# Shaping a nanobody against a bacterial cysteine-rich domain-containing protein

Target, a bacterial cysteine-rich domain-containing protein: MRAHLFIPCLVEDCQPEAAEAVAEVLERLDVEVRHPAGQTCCGQLAYKTGDIKNARRLAARYLDVFAEPGPVVCPSGSCVKMVHTYPELFAPGEPEHARAVDLAARTFEFCAFVVGLPGWADIGARLDIRVCYHGSCQLQGLPGVDAPRELLRGVRGLTLLEAERPDRCCGFGGVFSLQFSAVSEALAEDKCREILALDPDVLVSAEPSCLMNISGRLARLGRPLPALHVAQVLAAGMRKETPSWK

Starting nanobody: QVQLQESGGGLVQAGGSLRLSCAASEHYKYLNAMGWFRQAPGKEREFVAAINGYIDITYYADSVKGRFTISRDNAKRTQYLQMSSLKPEDTAVYYCAAAYYAIDPEDEEEYEYWGQGTQVTVSS

Structure prediction before any mutation:
């Protein structure tokens, strides 16, 4: 099976180790990985700010970038949702509409894709670590919203911790944080208190924006905590090596 | 291991309706391609309908478009084929099929798991 990596710009610029872990996990599960050239931006910001002309232009570019058949795998629920919105950007009579429907149908959130792979259950991943999982509001409404938890539970020796309100928003949602900064900051502080109370070794999420927001807030509070994408924990578990968190 | 079991076949008069069900064992939520194929006596097995992808995109053979509807229910680990306006030409053994992923949902070779089949007979 061949899969095409959709690496969000936030991940490429700020969390390159997460992108490397995505590729490693897929390859260890016998998925041939391709990273198509010409990836820029999924168009989420343009779309959410009403710049439909640029949202359409960016979407059309991604139809070309991912023109080859096969699954498209992305480590961000928010970017996956944006691709699932692409059919709405084109009228049904436009040639782009059918291509947008096809791309939406084969674009998967990373954890939802991996949990279904035949080799996952038998890989024997192991990592003795206390993980606080943050269930991002950006994953709500996607199929397989529980896939990150299922994958983490499949890692032997891993202690899975969650706050009492695990779906509570991290206060970072791209446009939300730009428009409602005081509310975004308060939500991030509430989440930080919940996480620290669990005394974890690492913060883990399937949503890169939440990792960045919570990690940054913890650092500003003088209470830094390593923050990893689920893929990084899985890769470390498959190698049976403690992740680098510095 | 995935196991599929069809039900709901039977005898029906032309113009009638049937609902086929396909129950899956464990791991149903990991299947991203689900389909129905049929085989009439003396004919090759042919594509009927598929639900492919993560967001319930559906595909239909031209011969059944507008008459048949494929759907799934993850909570019940079941996919369905609602058949309406049945014709004698729809008489066949109907097979449900599944895979983790299918590039071409109409190609039977892309499906890894198959049910045993259920007979549908449409009388004139």
């Amino acid at each position: 099976m061949r899969a095409h990596l959709f690496i969000p710009c936030l991940v490429e610029d700020c969390q390159p180790e997460a992108a490397e872990a995505v590729a490693e996990v897929l390859e260890r599960l016998d998925v041939e990985v391709r990273h198509p050239a010409g990836q820029t931006c999924c168009g989420q910001l343009a779309y959410k700010t009403g710049d439909i002309k640029n949202a359409r232009r960016l979407a059309a570019r991604y139809l070309d970038v991912f023109a080859e058949p096969g699954p498209v795998v992305c480590p961000s629920g928010s970017c996956v949702k944006m691709v699932h919105t692409y059919p709405e950007l084109f009228a049904p009579g436009e040639p782009e509409h059918a291509r947008a429907v096809d791309l939406a149908a084969r674009t998967f959130e990373f954890c939802a894709f991996v949990v279904g792979l035949p080799g996952w259950a038998d890989i024997g991943a192991r990592l003795d670590i206390r993980v606080c999982y943050h269930g991002s509001c950006q994953l709500q409404g996607l199929p397989g919203v529980d896939a990150p938890r299922e994958l983490l539970r499949g890692v032997r020796g891993l202690t899975l911790l969650e706050a009492e309100r695990p779906d509570r928003c991290c206060g970072f949602g791209g446009v939300f944080s730009l428009q409602f900064s005081a509310v975004s900051e308060a939500l991030a502080e509430d989440k930080c208190r919940e996480i620290l109370a669990l005394d974890p070794d690492v913060l883990v999420s399937a949503e890169p924006s939440c990792l960045m927001n919570i990690s940054g807030r913890l650092a500003r509070l003088g209470r830094p905590l390593p923050a990893l994408h689920v893929a990084q924990v899985l890769a470390a578990g498959m190698r049976k090596e403690t992740p680098s968190w510095k | 291991q995935v196991q599929l079991q069809e039900s709901g076949g039977g005898l029906v008069q032309a113009g009638g309706s049937l609902r086929l069900s396909c129950a899956a064992s464990e791991h149903y939520k990991y299947l991203n391609a689900m389909g129905w194929f049929r085989q009439a006596p003396g004919k090759e097995r042919e594509f009927v309908a598929a639900i492919n992808g993560y967001i319930d995109i559906t595909y239909y053979a031209d011969s059944v478009k507008g008459r048949f509807t494929i759907s799934r229910d993850n909570a019940k680990r079941t996919q369905y084929l609602q058949m309406s306006s049945l014709k004698p030409e729809d008489t066949a053994v109907y097979y449900c099929a599944a895979a983790y992923y299918a590039i071409d949902p109409e190609d039977e070779e892309e499906y890894e798991y198959w049910g045993q089949g259920t007979q549908v007979t449409v009388s004139s």

The site centres on target Phe108, on a strand among helices and loops. The nanobody's binding loops surround it: CDR1 reaches target Glu150, CDR2 lies against target His84 and Ala105, and CDR3 spans target Pro71 and Gly116. Numbering is sequential along each chain and follows no antibody scheme.

All structures and effects here are computed predictions, unconfirmed by experiment. Each candidate is built on, and compared with, the best design so far, called the incumbent.

## The loops around target Phe108

Problem: What does Tyr100Trp/Tyr101Asp do in CDR3?

Solution: It is expected to reduce affinity. Binder Tyr100 rests on target Gly116, while binder Tyr101 covers target Gly70, Pro71, Arg106 and Phe108. The candidate cannot be placed reliably, but aspartate plausibly suits this largely nonpolar patch poorly.

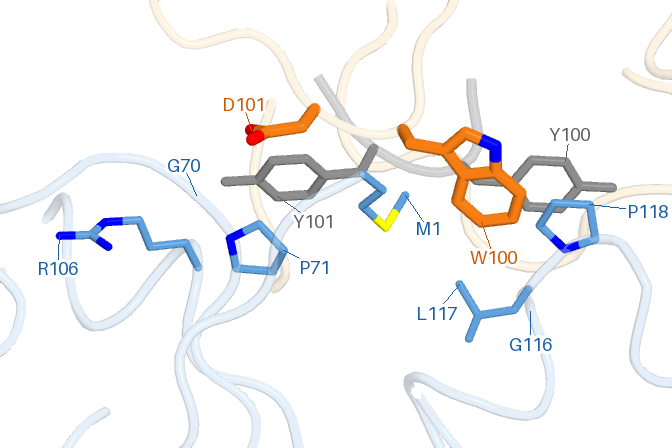
Tyr100Trp/Tyr101Asp near target Pro71, Arg106 and Gly116, with old side chains gray, new ones orange and target residues blue. Dashes in these pictures mark polar contacts in a single prediction; the text goes by what most predictions agree on, which may be fewer bonds.

Problem: How does Lys29Asn/Tyr54Asp fare?

Solution: This is a poorer predicted binder, with an uncertain pose. Binder Lys29 forms a salt bridge with target Glu150, and binder Tyr54 lies against target His84, Phe108, Ala112 and Pro143. Losing the positive charge or the ring could be responsible.

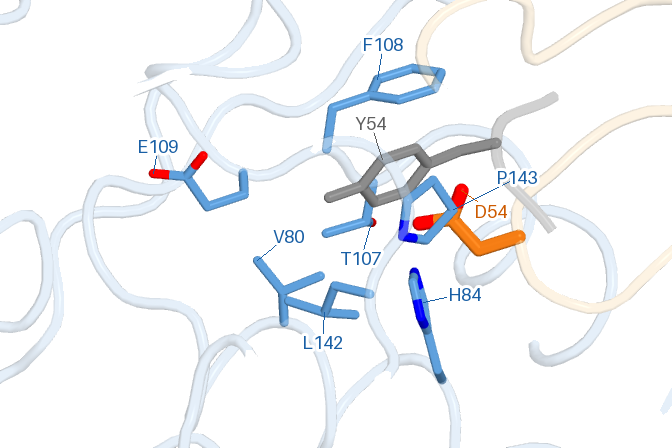
Tyr54Asp beside target His84, Phe108 and Pro143.

Problem: What follows from Asn32Leu/Tyr100His?

Solution: The pair is expected to enhance affinity greatly, and this candidate becomes the incumbent. Binder Leu32 meets target Phe108 as asparagine does, but offers a nonpolar surface. Binder His100 keeps target Gly116, adds target Phe113 and Leu117, and hydrogen-bonds to the Phe113 backbone. Either replacement may supply the gain.

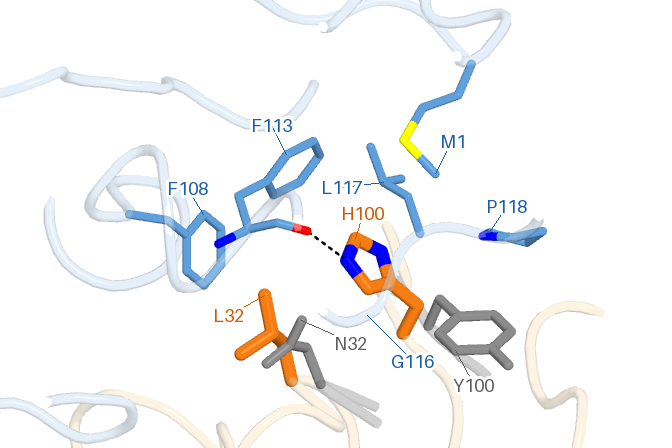
Asn32Leu/Tyr100His with target Phe108, Phe113, Gly116 and Leu117.

Problem: How does Leu32Arg/Ile55Ala compare?

Solution: It is far less likely to bind, by the model, and has no dependable pose. Arginine would bring charge against target Phe108, while alanine probably falls short of target His84 and Ala104, which binder Ile55 touches.

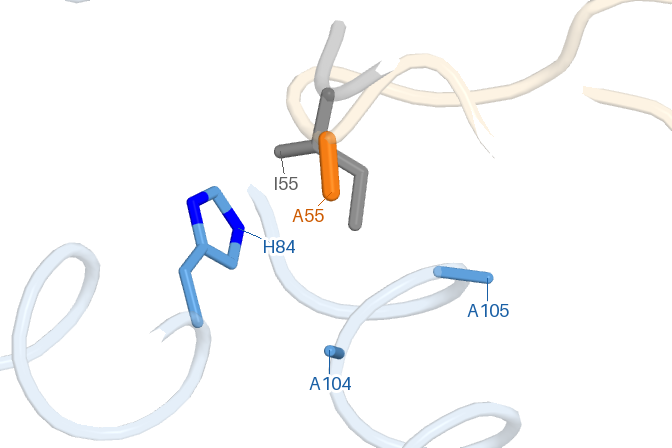
Ile55Ala, overlaid on the incumbent's pose, near target His84, Ala104 and Ala105.

Problem: What is the effect of Tyr30Arg/Ile57Met?

Solution: It is predicted to be very damaging. Binder Tyr30 lies against target Val115, Gly144 and Ala147 and hydrogen-bonds to target Glu150; binder Ile57 touches target Val101 and Ala105. Arginine could in principle pair with the glutamate, but the new contacts are too uncertain to explain the result.

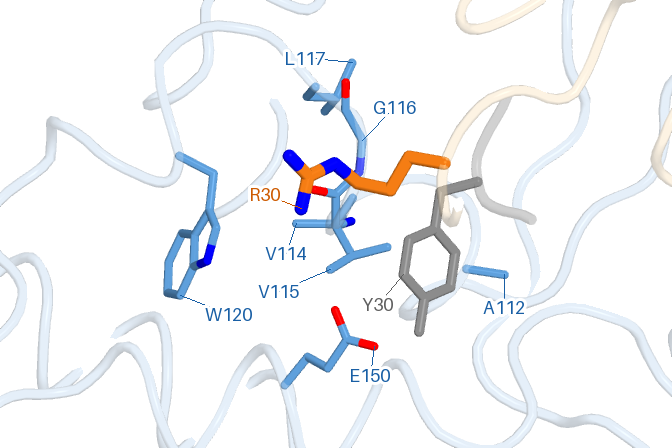
Tyr30Arg, overlaid on the incumbent's pose, near target Val115 and Glu150.

Problem: What happens with Leu32Gln/Ala99Val?

Solution: Expected affinity falls sharply. Binder Gln32 still touches target Phe108, position 99 makes no lasting contact either way, and binder Tyr54 loses target Ala112 and Leu142. A polar amide may suit the Phe108 ring less than leucine does, though valine could also disturb the binder's loop.

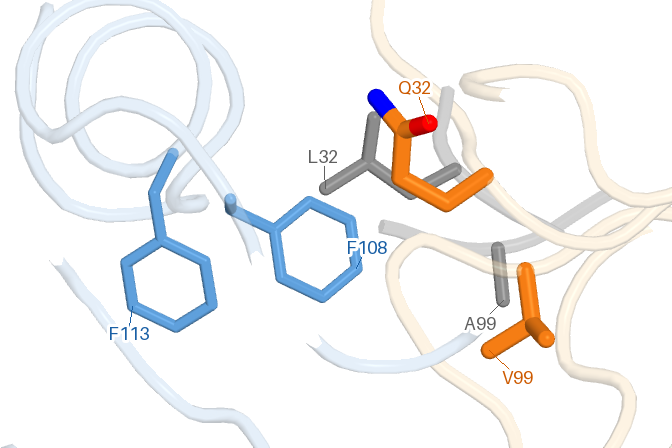
Leu32Gln/Ala99Val with target Phe108 and Phe113.

## CDR2 and CDR3 on either side of the strand

Problem: Where does Ile57Thr/His100Trp lead?

Solution: It gives a much poorer predicted binder, with no reliable placement. Threonine offers less nonpolar surface to target Val101 and Ala105, and bulky tryptophan may be unable to reproduce histidine's hydrogen bond to the target Phe113 backbone.

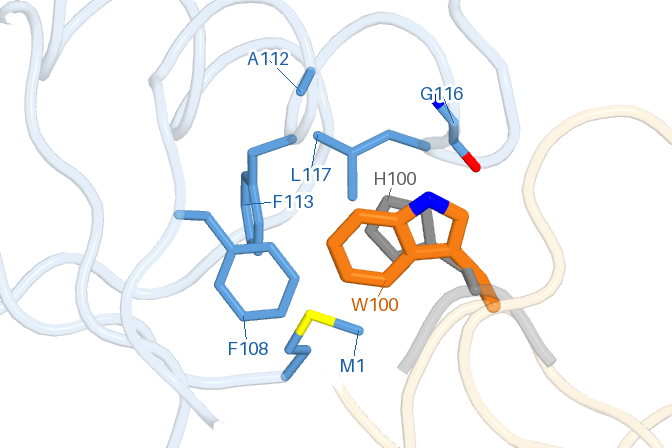
His100Trp beside target Phe113, Gly116 and Leu117.

Problem: What does Tyr54Leu/Ile55His do in CDR2?

Solution: It is expected to hurt badly, and its pose is unresolved. In the incumbent, binder Tyr54 fits among target His84, Phe108 and Pro143 and hydrogen-bonds to the target Glu109 backbone. Leucine lacks both ring and hydroxyl, while histidine brings polarity toward target Ala104.

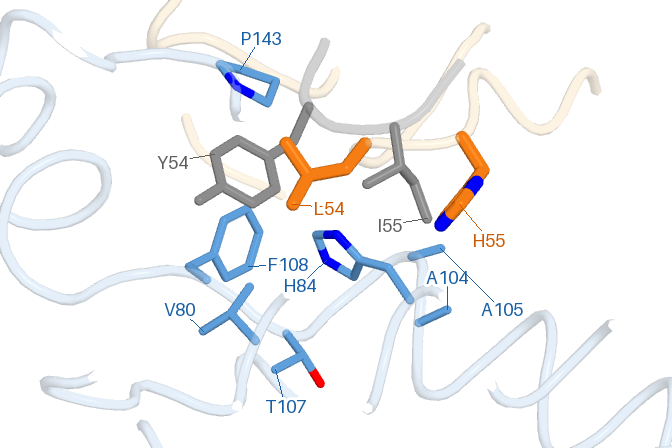
Tyr54Leu/Ile55His near target His84, Ala104 and Phe108.

Problem: How does Tyr54Phe/Tyr101Arg fare?

Solution: Binding becomes far less likely, by the model, and no trustworthy pose emerges. Phenylalanine keeps the ring but drops the hydroxyl that probably bonds to target Glu109. Arginine would put charge near target Pro71 and Phe108, so the missing hydroxyl cannot be singled out.

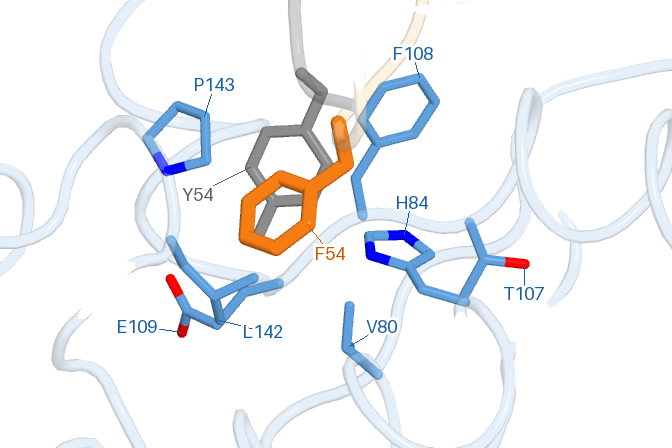
Tyr54Phe, overlaid on the incumbent's pose, near target His84, Phe108 and Glu109.

Problem: What comes of Gly53Lys/Tyr101Asp?

Solution: The pair is predicted to be strongly damaging, leaving the pose uncertain. Binder Gly53 only grazes target Pro143, whereas binder Tyr101 covers target Gly70, Pro71 and Phe108. Aspartate again seems mismatched there, though lysine may contribute.

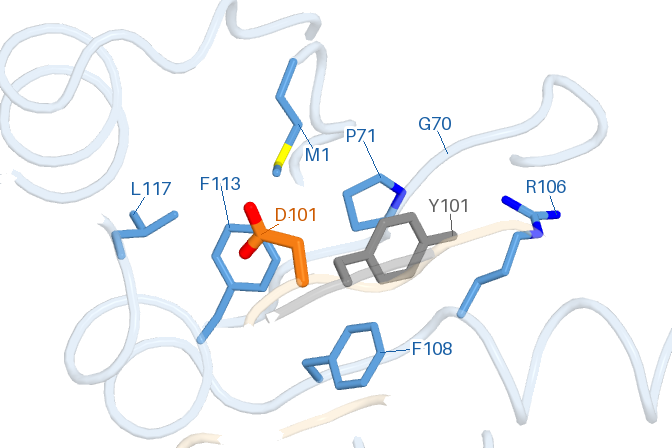
Tyr101Asp, overlaid on the incumbent's pose, near target Gly70, Pro71 and Phe108.

## The edges at target Glu150 and Pro71

Problem: What is the effect of Tyr30His/Tyr101Ile?

Solution: It is expected to help, giving a new incumbent. Binder His30 keeps target Val115 and the hydrogen bond to target Glu150. Binder Ile101 sits against target Phe108 and Phe113, while binder Ile103 takes over target Gly70 and Pro71 and reaches Arg106. The isoleucines may cover this surface better together, although histidine could share the credit.

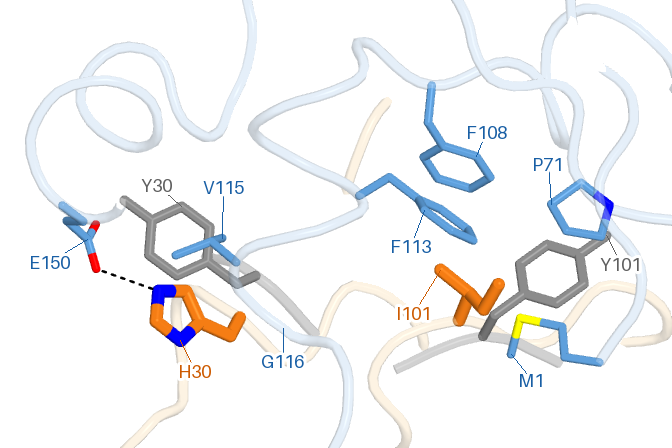
Tyr30His/Tyr101Ile with target Phe108, Phe113, Val115 and Glu150.

Problem: How does His30Arg/Ile103Trp compare?

Solution: It is a far poorer predicted binder. Binder Arg30 gains a salt bridge to target Glu150 but gives up target Val115 and Gly116. Binder Trp103 trades target Arg106 for Pro69, and binder Tyr54 loses target Ala112. The charge pair apparently cannot offset the altered packing.

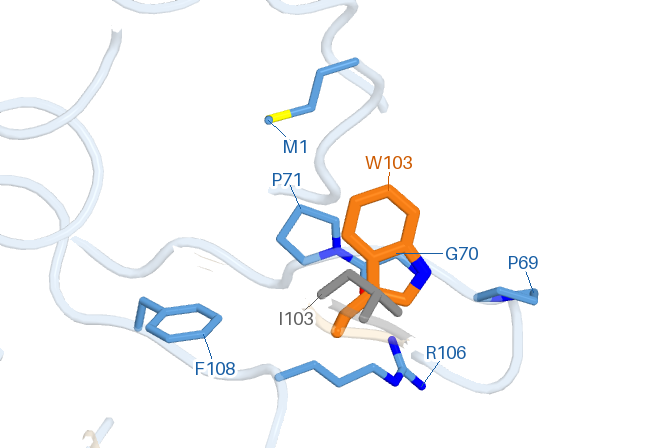
Ile103Trp near target Pro69, Gly70, Pro71 and Arg106.

## CDR2 and the helix at target Ala105

Problem: What happens with Gly53Leu/Asp56Asn?

Solution: The pair is predicted to be advantageous and is carried into a new incumbent. Binder position 53 still only brushes target Pro143, and position 56 has no steady partner. Binder His30 gains a hydrogen bond to the target Val115 backbone, while binder Ile57 loosens from target Val101 and Ala105. The replacements' own contacts do not explain the gain.

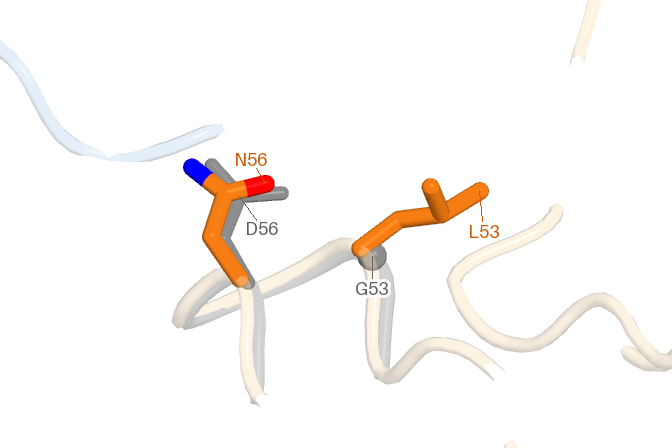
Gly53Leu/Asp56Asn, with no target residue close enough to draw.

Problem: What follows from Asn52Tyr/Ile101Val?

Solution: A large loss of affinity is expected. Binder Asn52 hydrogen-bonds to the target Ala105 backbone, whereas tyrosine merely leans on that residue. Binder Val101 keeps target Phe108 and Phe113 with a smaller side chain, and binder His30 loses its backbone bond. Lost hydrogen bonds and thinner packing may both matter.

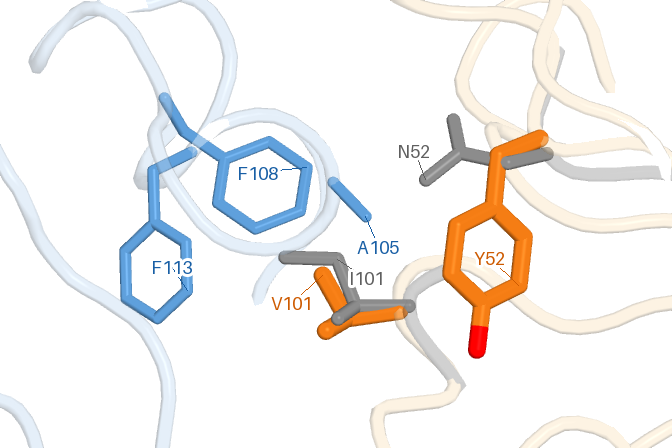
Asn52Tyr/Ile101Val with target Ala105, Phe108 and Phe113.

Problem: Where does Ile55Tyr/Ile57Thr lead?

Solution: It is predicted to be tolerated, with about the same affinity, so the incumbent stays. Binder Tyr55 covers target His84, Ala104 and Ala105 as isoleucine does, and binder position 57 remains marginal. Binder His30 loses its backbone bond here too, suggesting that this bond is not decisive.

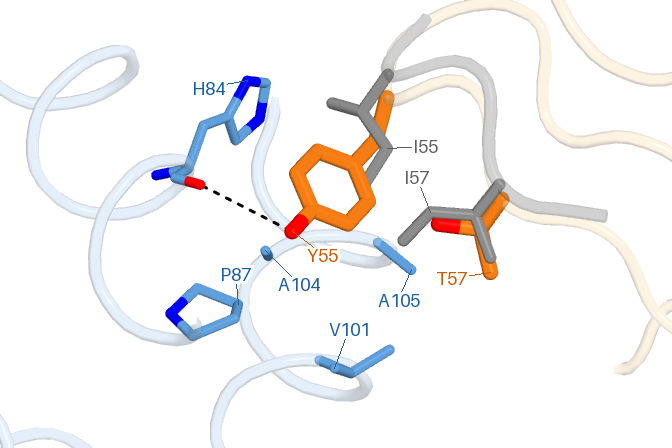
Ile55Tyr/Ile57Thr near target His84, Val101, Ala104 and Ala105.

## The aromatic centre and its acidic edge

Problem: What does Lys29Gln/Ile101Leu do?

Solution: It is expected to reduce affinity. Neutral binder Gln29 loses the salt bridge and hardly reaches target Glu150. Binder Leu101 retains target Phe108 and Phe113, while binder Tyr54 loses target Ala112. The missing charge is a plausible cause, but leucine's different branching may count too.

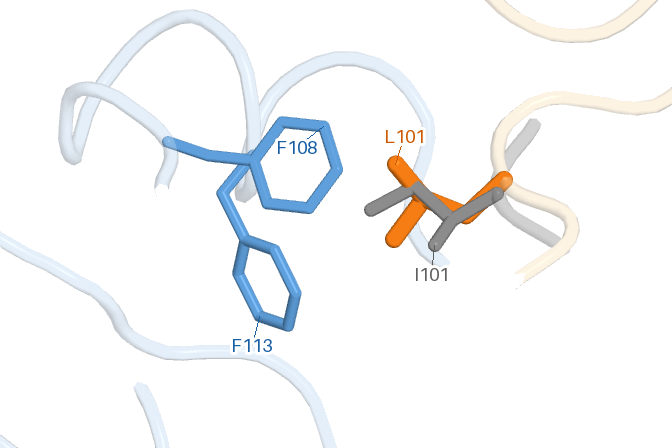
Ile101Leu beside target Phe108 and Phe113.

Problem: How does Tyr54Ile/His100Phe fare?

Solution: By the model, it is much less likely to bind. Binder Ile54 touches target Ala105 and Phe108 but loses target His84, Ala112, Pro143 and the Glu109 backbone bond. Binder Phe100 adds target Met1 and Phe108 but forfeits the hydrogen bond to target Phe113. The added nonpolar contact seems insufficient compensation.

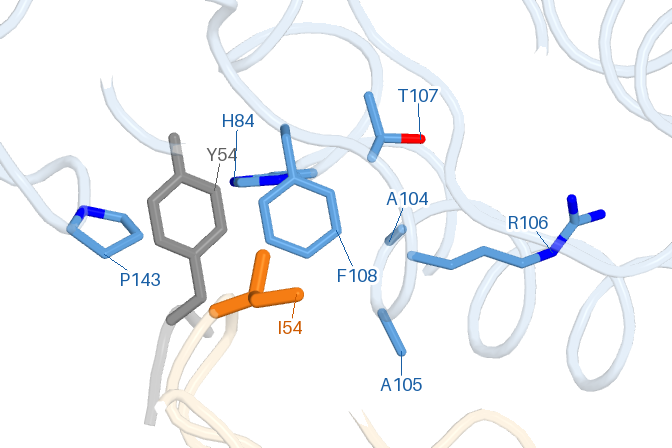
Tyr54Ile near target His84, Ala105, Phe108 and Pro143.

## The whole interface

The best design, a far better predicted binder than the start, carries Tyr30His/Asn32Leu/Gly53Leu/Asp56Asn/Tyr100His/Tyr101Ile.

Final nanobody: QVQLQESGGGLVQAGGSLRLSCAASEHYKHLLAMGWFRQAPGKEREFVAAINLYINITYYADSVKGRFTISRDNAKRTQYLQMSSLKPEDTAVYYCAAAHIAIDPEDEEEYEYWGQGTQVTVSS

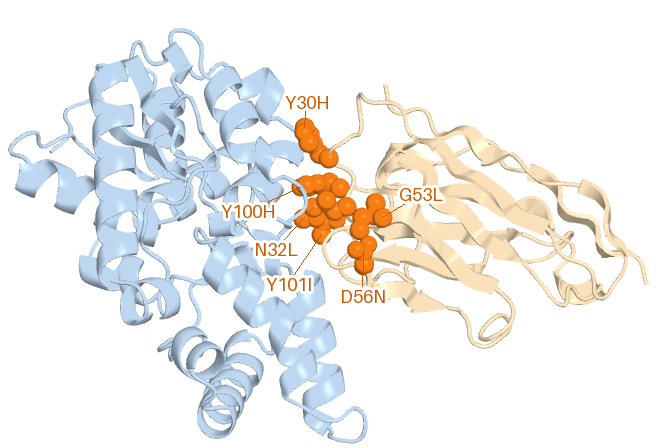
The final complex, with the target pale blue, the binder pale orange and side chains that differ from the start as orange spheres.

Because replacements come in pairs, preferences at single positions are inferences. The predictions favor nonpolar side chains across the centre and its neighboring loop: binder Leu32 on target Phe108, binder Ile101 on target Phe108 and Phe113, and binder Ile103 on target Pro71. They also favor hydrogen bonds to the target backbone, from binder Asn52, Tyr54 and His100 to target Ala105, Glu109 and Phe113 respectively. Target Glu150 is best served by binder Lys29's charge alongside binder His30, which both packs and hydrogen-bonds.

Binder position 55 accepts isoleucine or tyrosine, and position 57 tolerates threonine in the final setting. The predictions disfavor candidates with polar side chains at binder position 32, charge at 101, arginine at 30 or tryptophan at 103, and those that give up binder Tyr54 or His100, whose rings combine close packing with a hydrogen bond.